Engineer: The target is a bacterial phosphate transport regulator: MAFRIFPADERVTDLLVQMSQCVITAVEQLSEHIGQADKVWERPITGLLDTEDRCTNLYFSLMTTTRSSYVVPIPRQDLYVLGRWLLRAVQCLVACAELHRQYRVERPSSHATEQLAVIQHMSHMTRKAMGRLSSLDELDDYWFEMMRLTRQAERTQRVYRASLMDEFKPAQAIRRMDTAQQLFDAAQALGQVSSEVGRILVTEY

The starting binder is a nanobody, with each chain numbered sequentially: QLQLVESGGGLVQAGGSMRLSCAASRNIDTMPMGWHRQAPGKQRELVAKIVLIFTDYADSVKGRFTISRDNTKNTVYLQMNSLKVEDTAVYYCAARLYGEDGDYWGQGTQVTVSS

Analyst: All structures and binding effects here are computed, not measured.

Engineer: Suppose the binder takes phenylalanine 54 to tyrosine and aspartate 56 to threonine. What happens to binding?

Analyst: It is predicted to weaken. Phe54, in CDR2, nestles among the target's Ser31, Ile34, Gly35, Pro108, Thr113 and Leu116, while binder Asp56 has no lasting contact. That largely nonpolar pocket may resist a hydroxyl, but the variant cannot be placed reliably.

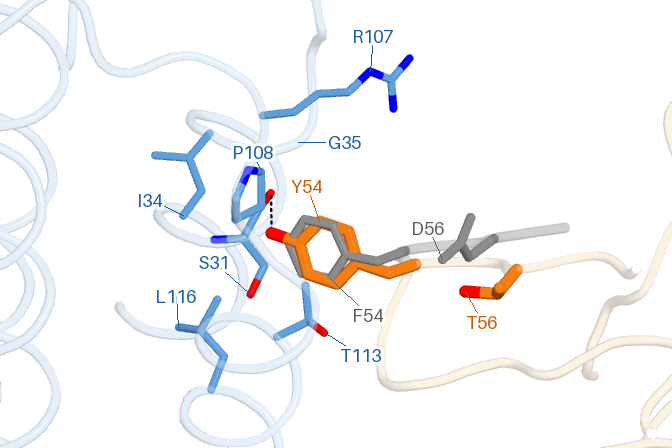
Phenylalanine 54 to tyrosine and aspartate 56 to threonine (old side chains gray, new orange), with target Ile34, Pro108 and Leu116 (blue). These views use one predicted model apiece and draw its polar contacts as dashes; some don't hold up in repeat predictions, and the text doesn't count them.

Engineer: What's the likely effect of tyrosine 98 to glutamate with aspartate 101 to asparagine?

Analyst: A predicted loss. In CDR3, Tyr98 lies against target Ala117, Val118, His121 and Leu149 and hydrogen-bonds to Ala117's backbone, while Asp101 forms a salt bridge with target Arg155. No dependable complex emerges, and losing either the ring or the charge pair could be responsible.

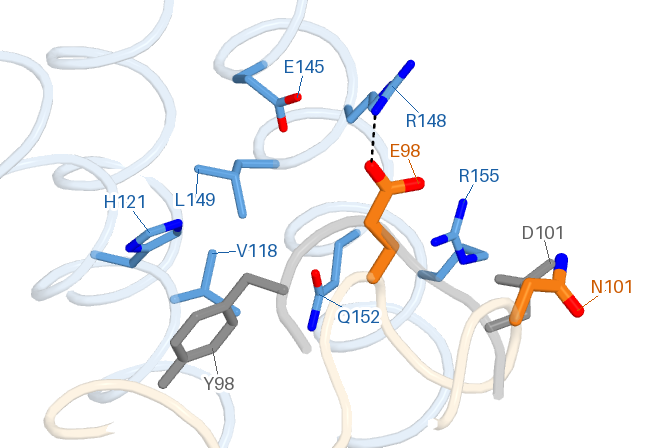
Tyrosine 98 to glutamate and aspartate 101 to asparagine, with target Val118, Leu149 and Arg155.

Engineer: How should valine 51 to alanine, leucine 52 to isoleucine and tyrosine 98 to asparagine rank against the running best?

Analyst: Far below it in predicted binding, with no clear placement. Val51 touches target Thr113, and Leu52 meets target Leu116, Ala117 and Gln120. Shrinking two side chains and rebranching another probably loosens the hold on that helix.

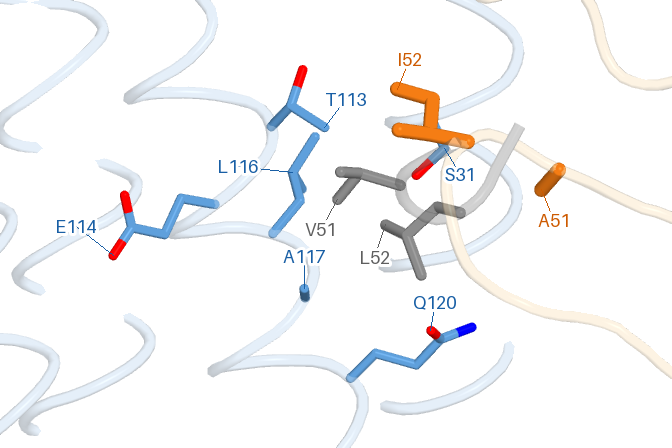
Leucine 52 to isoleucine and valine 51 to alanine, with target Thr113, Leu116 and Ala117.

Engineer: Would proline 32 to threonine with tyrosine 98 to valine raise or lower binding?

Analyst: Raise it, by prediction, making this the running best. Val98 gives up the hydrogen bond and target Leu149 but keeps Ala117, Val118 and His121, a patch that may suit a compact nonpolar group. Binder position 32 has no persistent contact either way, so the gain is not clearly explained.

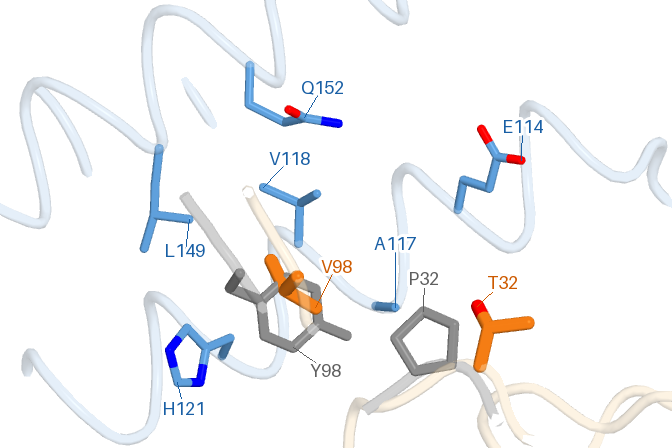
Tyrosine 98 to valine and proline 32 to threonine, with target Ala117, Val118 and His121.

Engineer: Suppose threonine 30 to glutamine, isoleucine 53 to histidine and phenylalanine 54 to asparagine go in. What happens?

Analyst: Predicted binding weakens greatly, and the arrangement becomes uncertain. Thr30, in CDR1, rests on target Gln120 and His121, and Ile53 on target Ser31 and Glu32. Polar replacements for Ile53 and the pocket-filling Phe54 plausibly undo CDR2's packing.

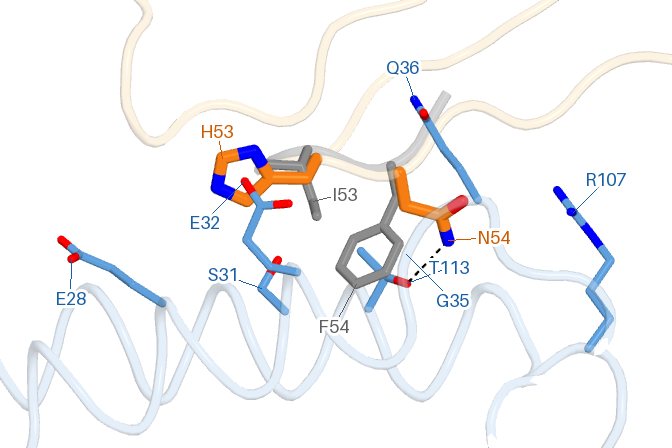
Phenylalanine 54 to asparagine and isoleucine 53 to histidine, with target Ser31, Glu32 and Gly35.

Engineer: What's the likely effect of isoleucine 53 to glutamine with valine 98 to phenylalanine?

Analyst: A large predicted loss. Glutamine may cover target Ser31 and Glu32 less well than isoleucine does, but without a trustworthy structure, its effect cannot be separated from the larger side chain at binder position 98.

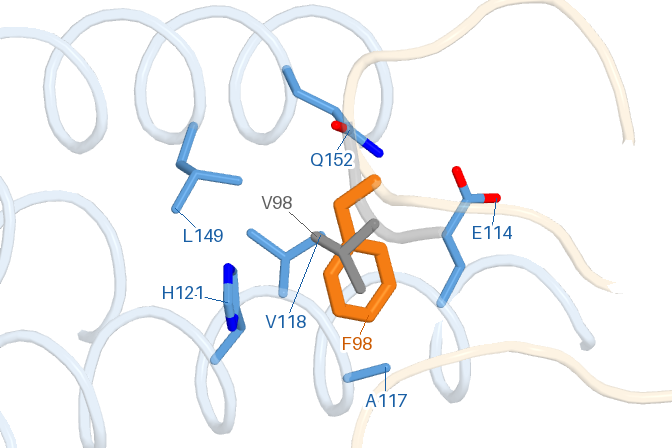
Valine 98 to phenylalanine, with target Ala117, Val118 and His121.

Engineer: Where does threonine 30 to isoleucine with valine 98 to phenylalanine rank?

Analyst: Above the running best in predicted binding, so both edits carry forward. The binder shifts: Ile30 meets target Val118 instead of Gln120 and keeps His121, while Phe98 lies on target Glu114, Ala117 and Val118. Binder Asp29 now touches and hydrogen-bonds to His121, although Gly99 loses a backbone hydrogen bond to target Arg148. Extra nonpolar cover over Val118 may help.

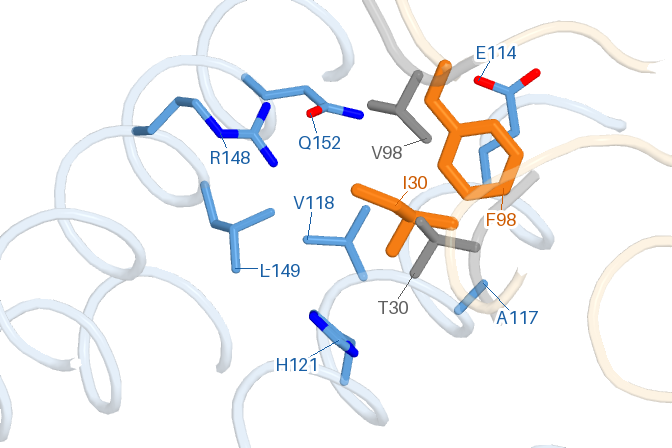
Valine 98 to phenylalanine and threonine 30 to isoleucine near target Val118 and His121, with the old binder overlaid on the new placement.

Engineer: Would valine 51 to isoleucine, phenylalanine 98 to tyrosine and aspartate 101 to glutamate raise or lower binding?

Analyst: Lower it, the prediction says. Ile51 extends from target Thr113 to Glu114 and Ala117, but Tyr98 leaves target Ala117 and Val118 for Thr156 and Val159, perhaps a poor trade. Binder position 101 holds no contact before or after.

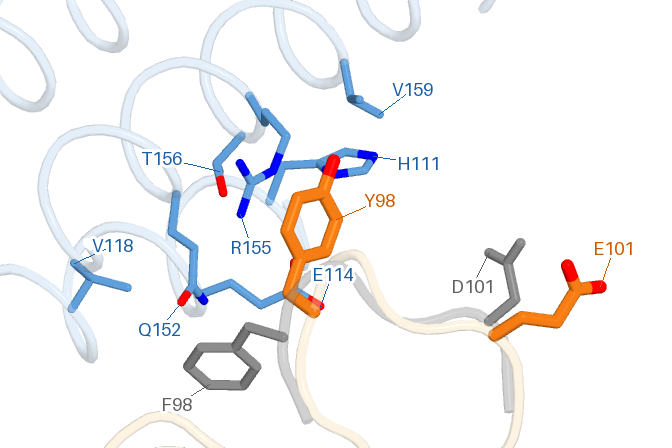
Phenylalanine 98 to tyrosine and aspartate 101 to glutamate, with target Glu114, Thr156 and Val159.

Engineer: Suppose aspartate 29 to serine and valine 51 to threonine are introduced. What follows?

Analyst: Much weaker predicted binding, with no settled arrangement. Serine may be too short to keep the hydrogen bond to target His121, and threonine puts a hydroxyl where valine offers target Thr113 a nonpolar surface.

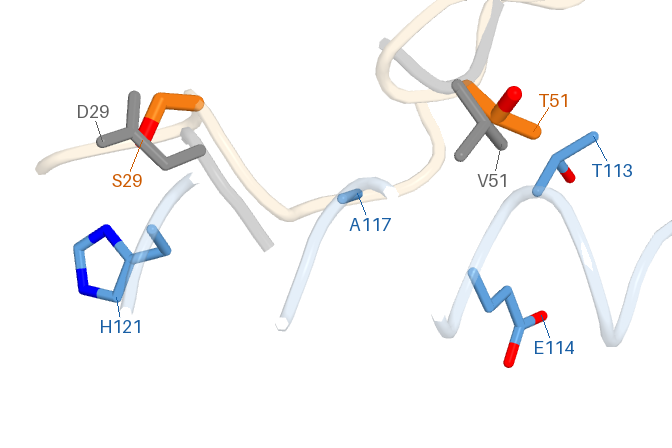
Valine 51 to threonine and aspartate 29 to serine, overlaid on the earlier placement, with target Thr113 and His121.

Engineer: What's the likely effect of just valine 51 to isoleucine and phenylalanine 98 to tyrosine?

Analyst: A large predicted loss. Ile51 again broadens its contact, and Tyr98 again abandons target Ala117 and Val118. Reaching target Thr156 and making a backbone hydrogen bond to Gln152 apparently does not compensate.

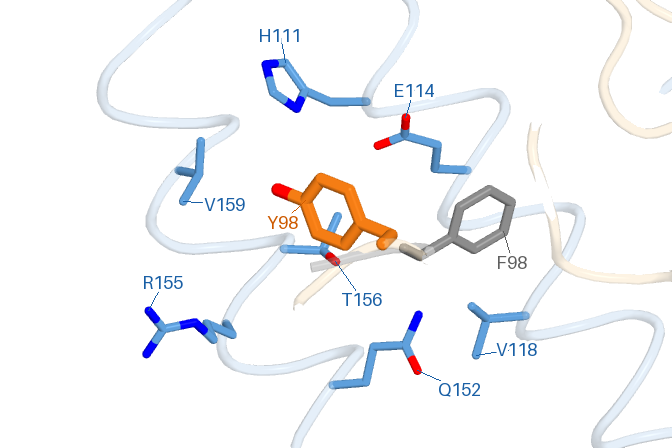
Phenylalanine 98 to tyrosine, with target Glu114, Gln152 and Thr156.

Engineer: How should phenylalanine 98 to tyrosine, aspartate 101 to glutamate and glycine 102 to proline rank?

Analyst: Far below the running best, as modelled. The binder moves, taking Tyr98 to target His121, Glu145, Arg148 and Leu149, while neither Glu101 nor Pro102 engages. Binder Lys49 and Arg96 gain salt bridges to target Glu114, but Asp29 loses target His121 and Ile30 loses target Val118, which may matter more.

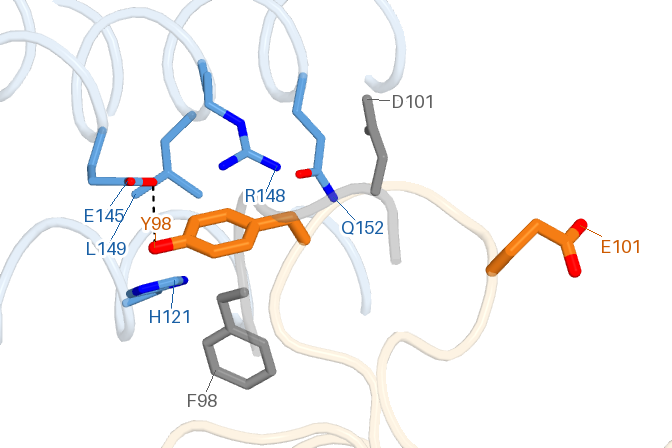
Phenylalanine 98 to tyrosine and aspartate 101 to glutamate, with target Glu145 and Leu149, the old binder overlaid on the new placement.

Engineer: Would glycine 102 to proline with aspartate 103 to leucine raise or lower binding?

Analyst: It is expected to fall sharply. Neither position has a stable contact before or after, yet Phe98 slips from target Glu114 and Ala117 toward Gln152. Swapping flexible glycine for rigid proline may reshape CDR3.

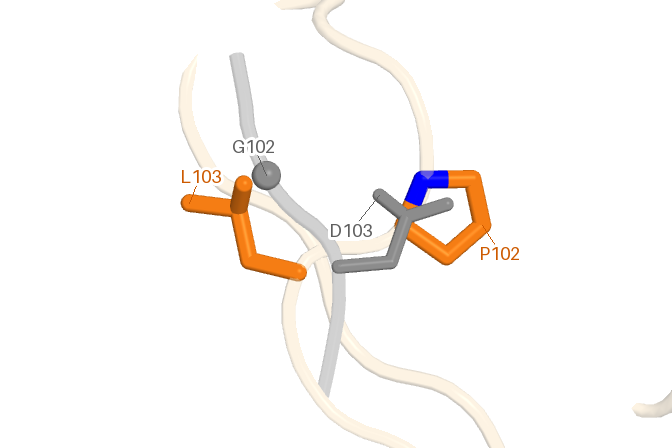
Glycine 102 to proline and aspartate 103 to leucine, the old binder overlaid on the new placement, with no target residue near enough to draw.

Engineer: Suppose the edits are isoleucine 30 to glutamine and phenylalanine 98 to lysine. What happens?

Analyst: Computed binding drops steeply, leaving no reliable complex. Both original side chains cover target Val118, whose nonpolar surface probably suits neither an amide nor a charge.

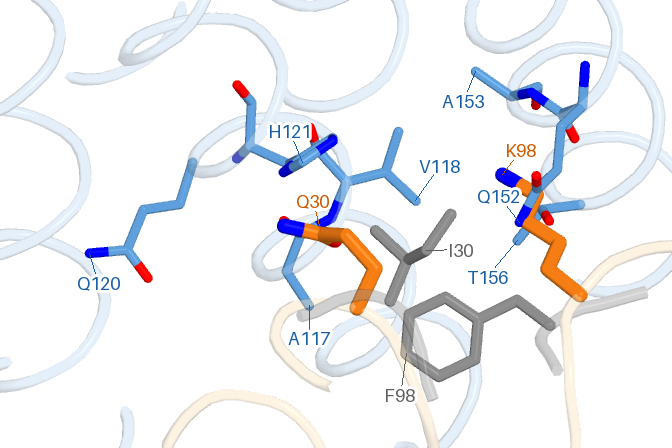
Phenylalanine 98 to lysine and isoleucine 30 to glutamine, overlaid on the earlier placement, with target Val118 and His121.

Engineer: What's the likely effect of threonine 32 to arginine with phenylalanine 98 to arginine?

Analyst: A large predicted loss, with the placement unresolved. Thr32 only grazes target Glu114. Arginines could in principle pair with that acid, but crowding and the loss of Phe98's ring may outweigh any attraction.

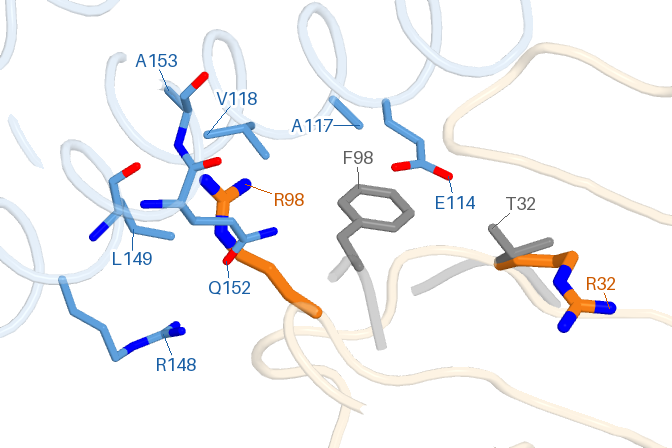
Phenylalanine 98 to arginine and threonine 32 to arginine, overlaid on the earlier placement, with target Glu114 and Val118.

Engineer: Where do aspartate 29 to glutamine, leucine 52 to tryptophan and phenylalanine 54 to glutamine rank together?

Analyst: Far below the running best in the prediction, with no convincing fit. The bond to target His121 is at risk, tryptophan may be too bulky beside target Leu116 and Ala117, and glutamine probably fills Phe54's pocket poorly.

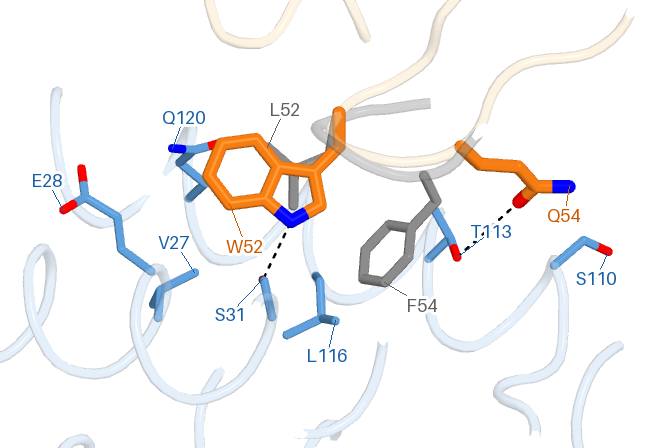
Phenylalanine 54 to glutamine and leucine 52 to tryptophan, with target Ser31, Leu116 and Gln120.

Engineer: Would valine 51 to isoleucine, phenylalanine 98 to tyrosine and aspartate 103 to leucine raise or lower binding?

Analyst: Raise it, as predicted, and this becomes the running best. Ile51 adds target Glu114 and Ala117. Tyr98 keeps target Glu114 and Val118, adds Gln152, Ala153 and Thr156, and forms a hydrogen bond to Gln115 and a backbone one to Gln152. Binder Arg96 gains a salt bridge to Glu114.

The same variant without Leu103 fares far worse, so that edit makes the difference here despite having no steady contact. Removing the aspartate might free Arg96 or reposition the loop.

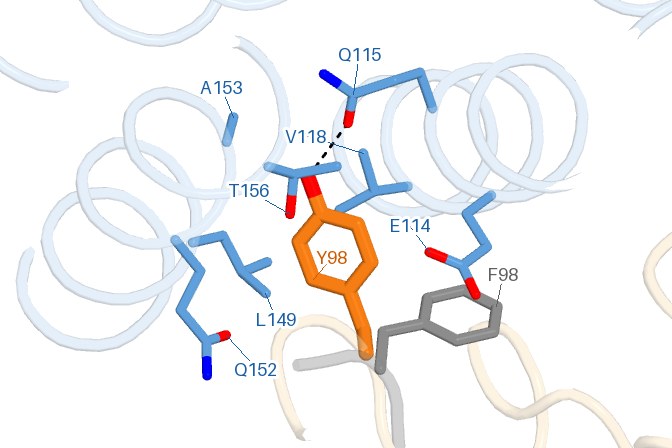
Phenylalanine 98 to tyrosine, with target Gln115, Val118 and Gln152.

Engineer: Suppose threonine 32 to serine and tyrosine 98 to phenylalanine are introduced. What happens?

Analyst: Predicted binding weakens greatly. Without the hydroxyl, position 98 loses its bond to target Gln115 and trades Ala153 and Thr156 for Ala117. Ser32 no longer brushes target Glu114, and packing is lost between Asp29 and target His121 and between Ile30 and target Val118. Either edit could contribute.

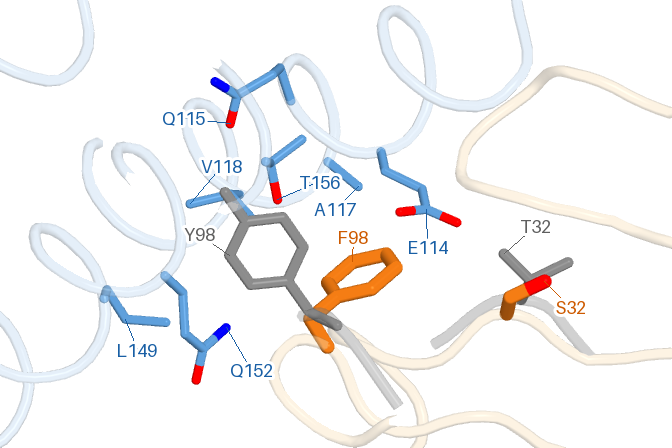
Tyrosine 98 to phenylalanine and threonine 32 to serine, with target Glu114, Gln115 and Val118.

Engineer: Which design is best overall?

Analyst: The one carrying Ile30, Thr32, Ile51 and Leu103, with Tyr98 restored, predicted to bind far better than the start: QLQLVESGGGLVQAGGSMRLSCAASRNIDIMTMGWHRQAPGKQRELVAKIILIFTDYADSVKGRFTISRDNTKNTVYLQMNSLKVEDTAVYYCAARLYGEDGLYWGQGTQVTVSS

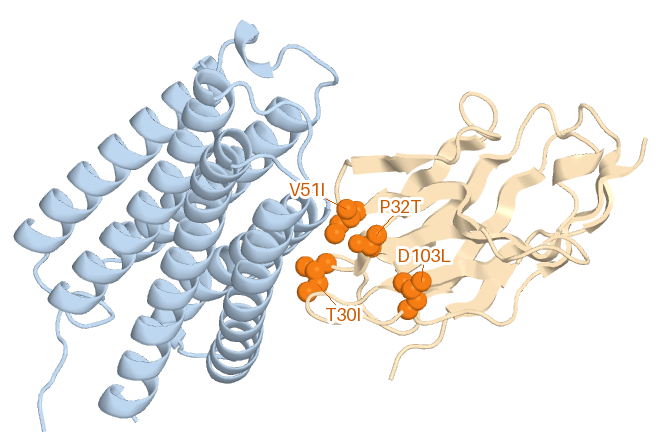
The final complex, target pale blue and binder pale orange, with side chains changed from the start as orange spheres.

Engineer: What does this target want from a binder?

Analyst: The predictions favor a nonpolar CDR2: Ile51 and Leu52 along the target helix from Thr113 to Gln120, Ile53 over target Ser31 and Glu32, and Phe54 in the pocket by target Ile34 and Leu116. In CDR1, they favor Asp29 bonding to target His121 and Ile30 covering target Val118.

Binder position 98 does best with an uncharged side chain that stays on Val118, ideally tyrosine reaching target Gln115, alongside Leu103 and an Arg96 salt bridge to target Glu114. They disfavor polar replacements in CDR2, charges at 98 and proline at 102, though each of those warnings comes from variants with several edits.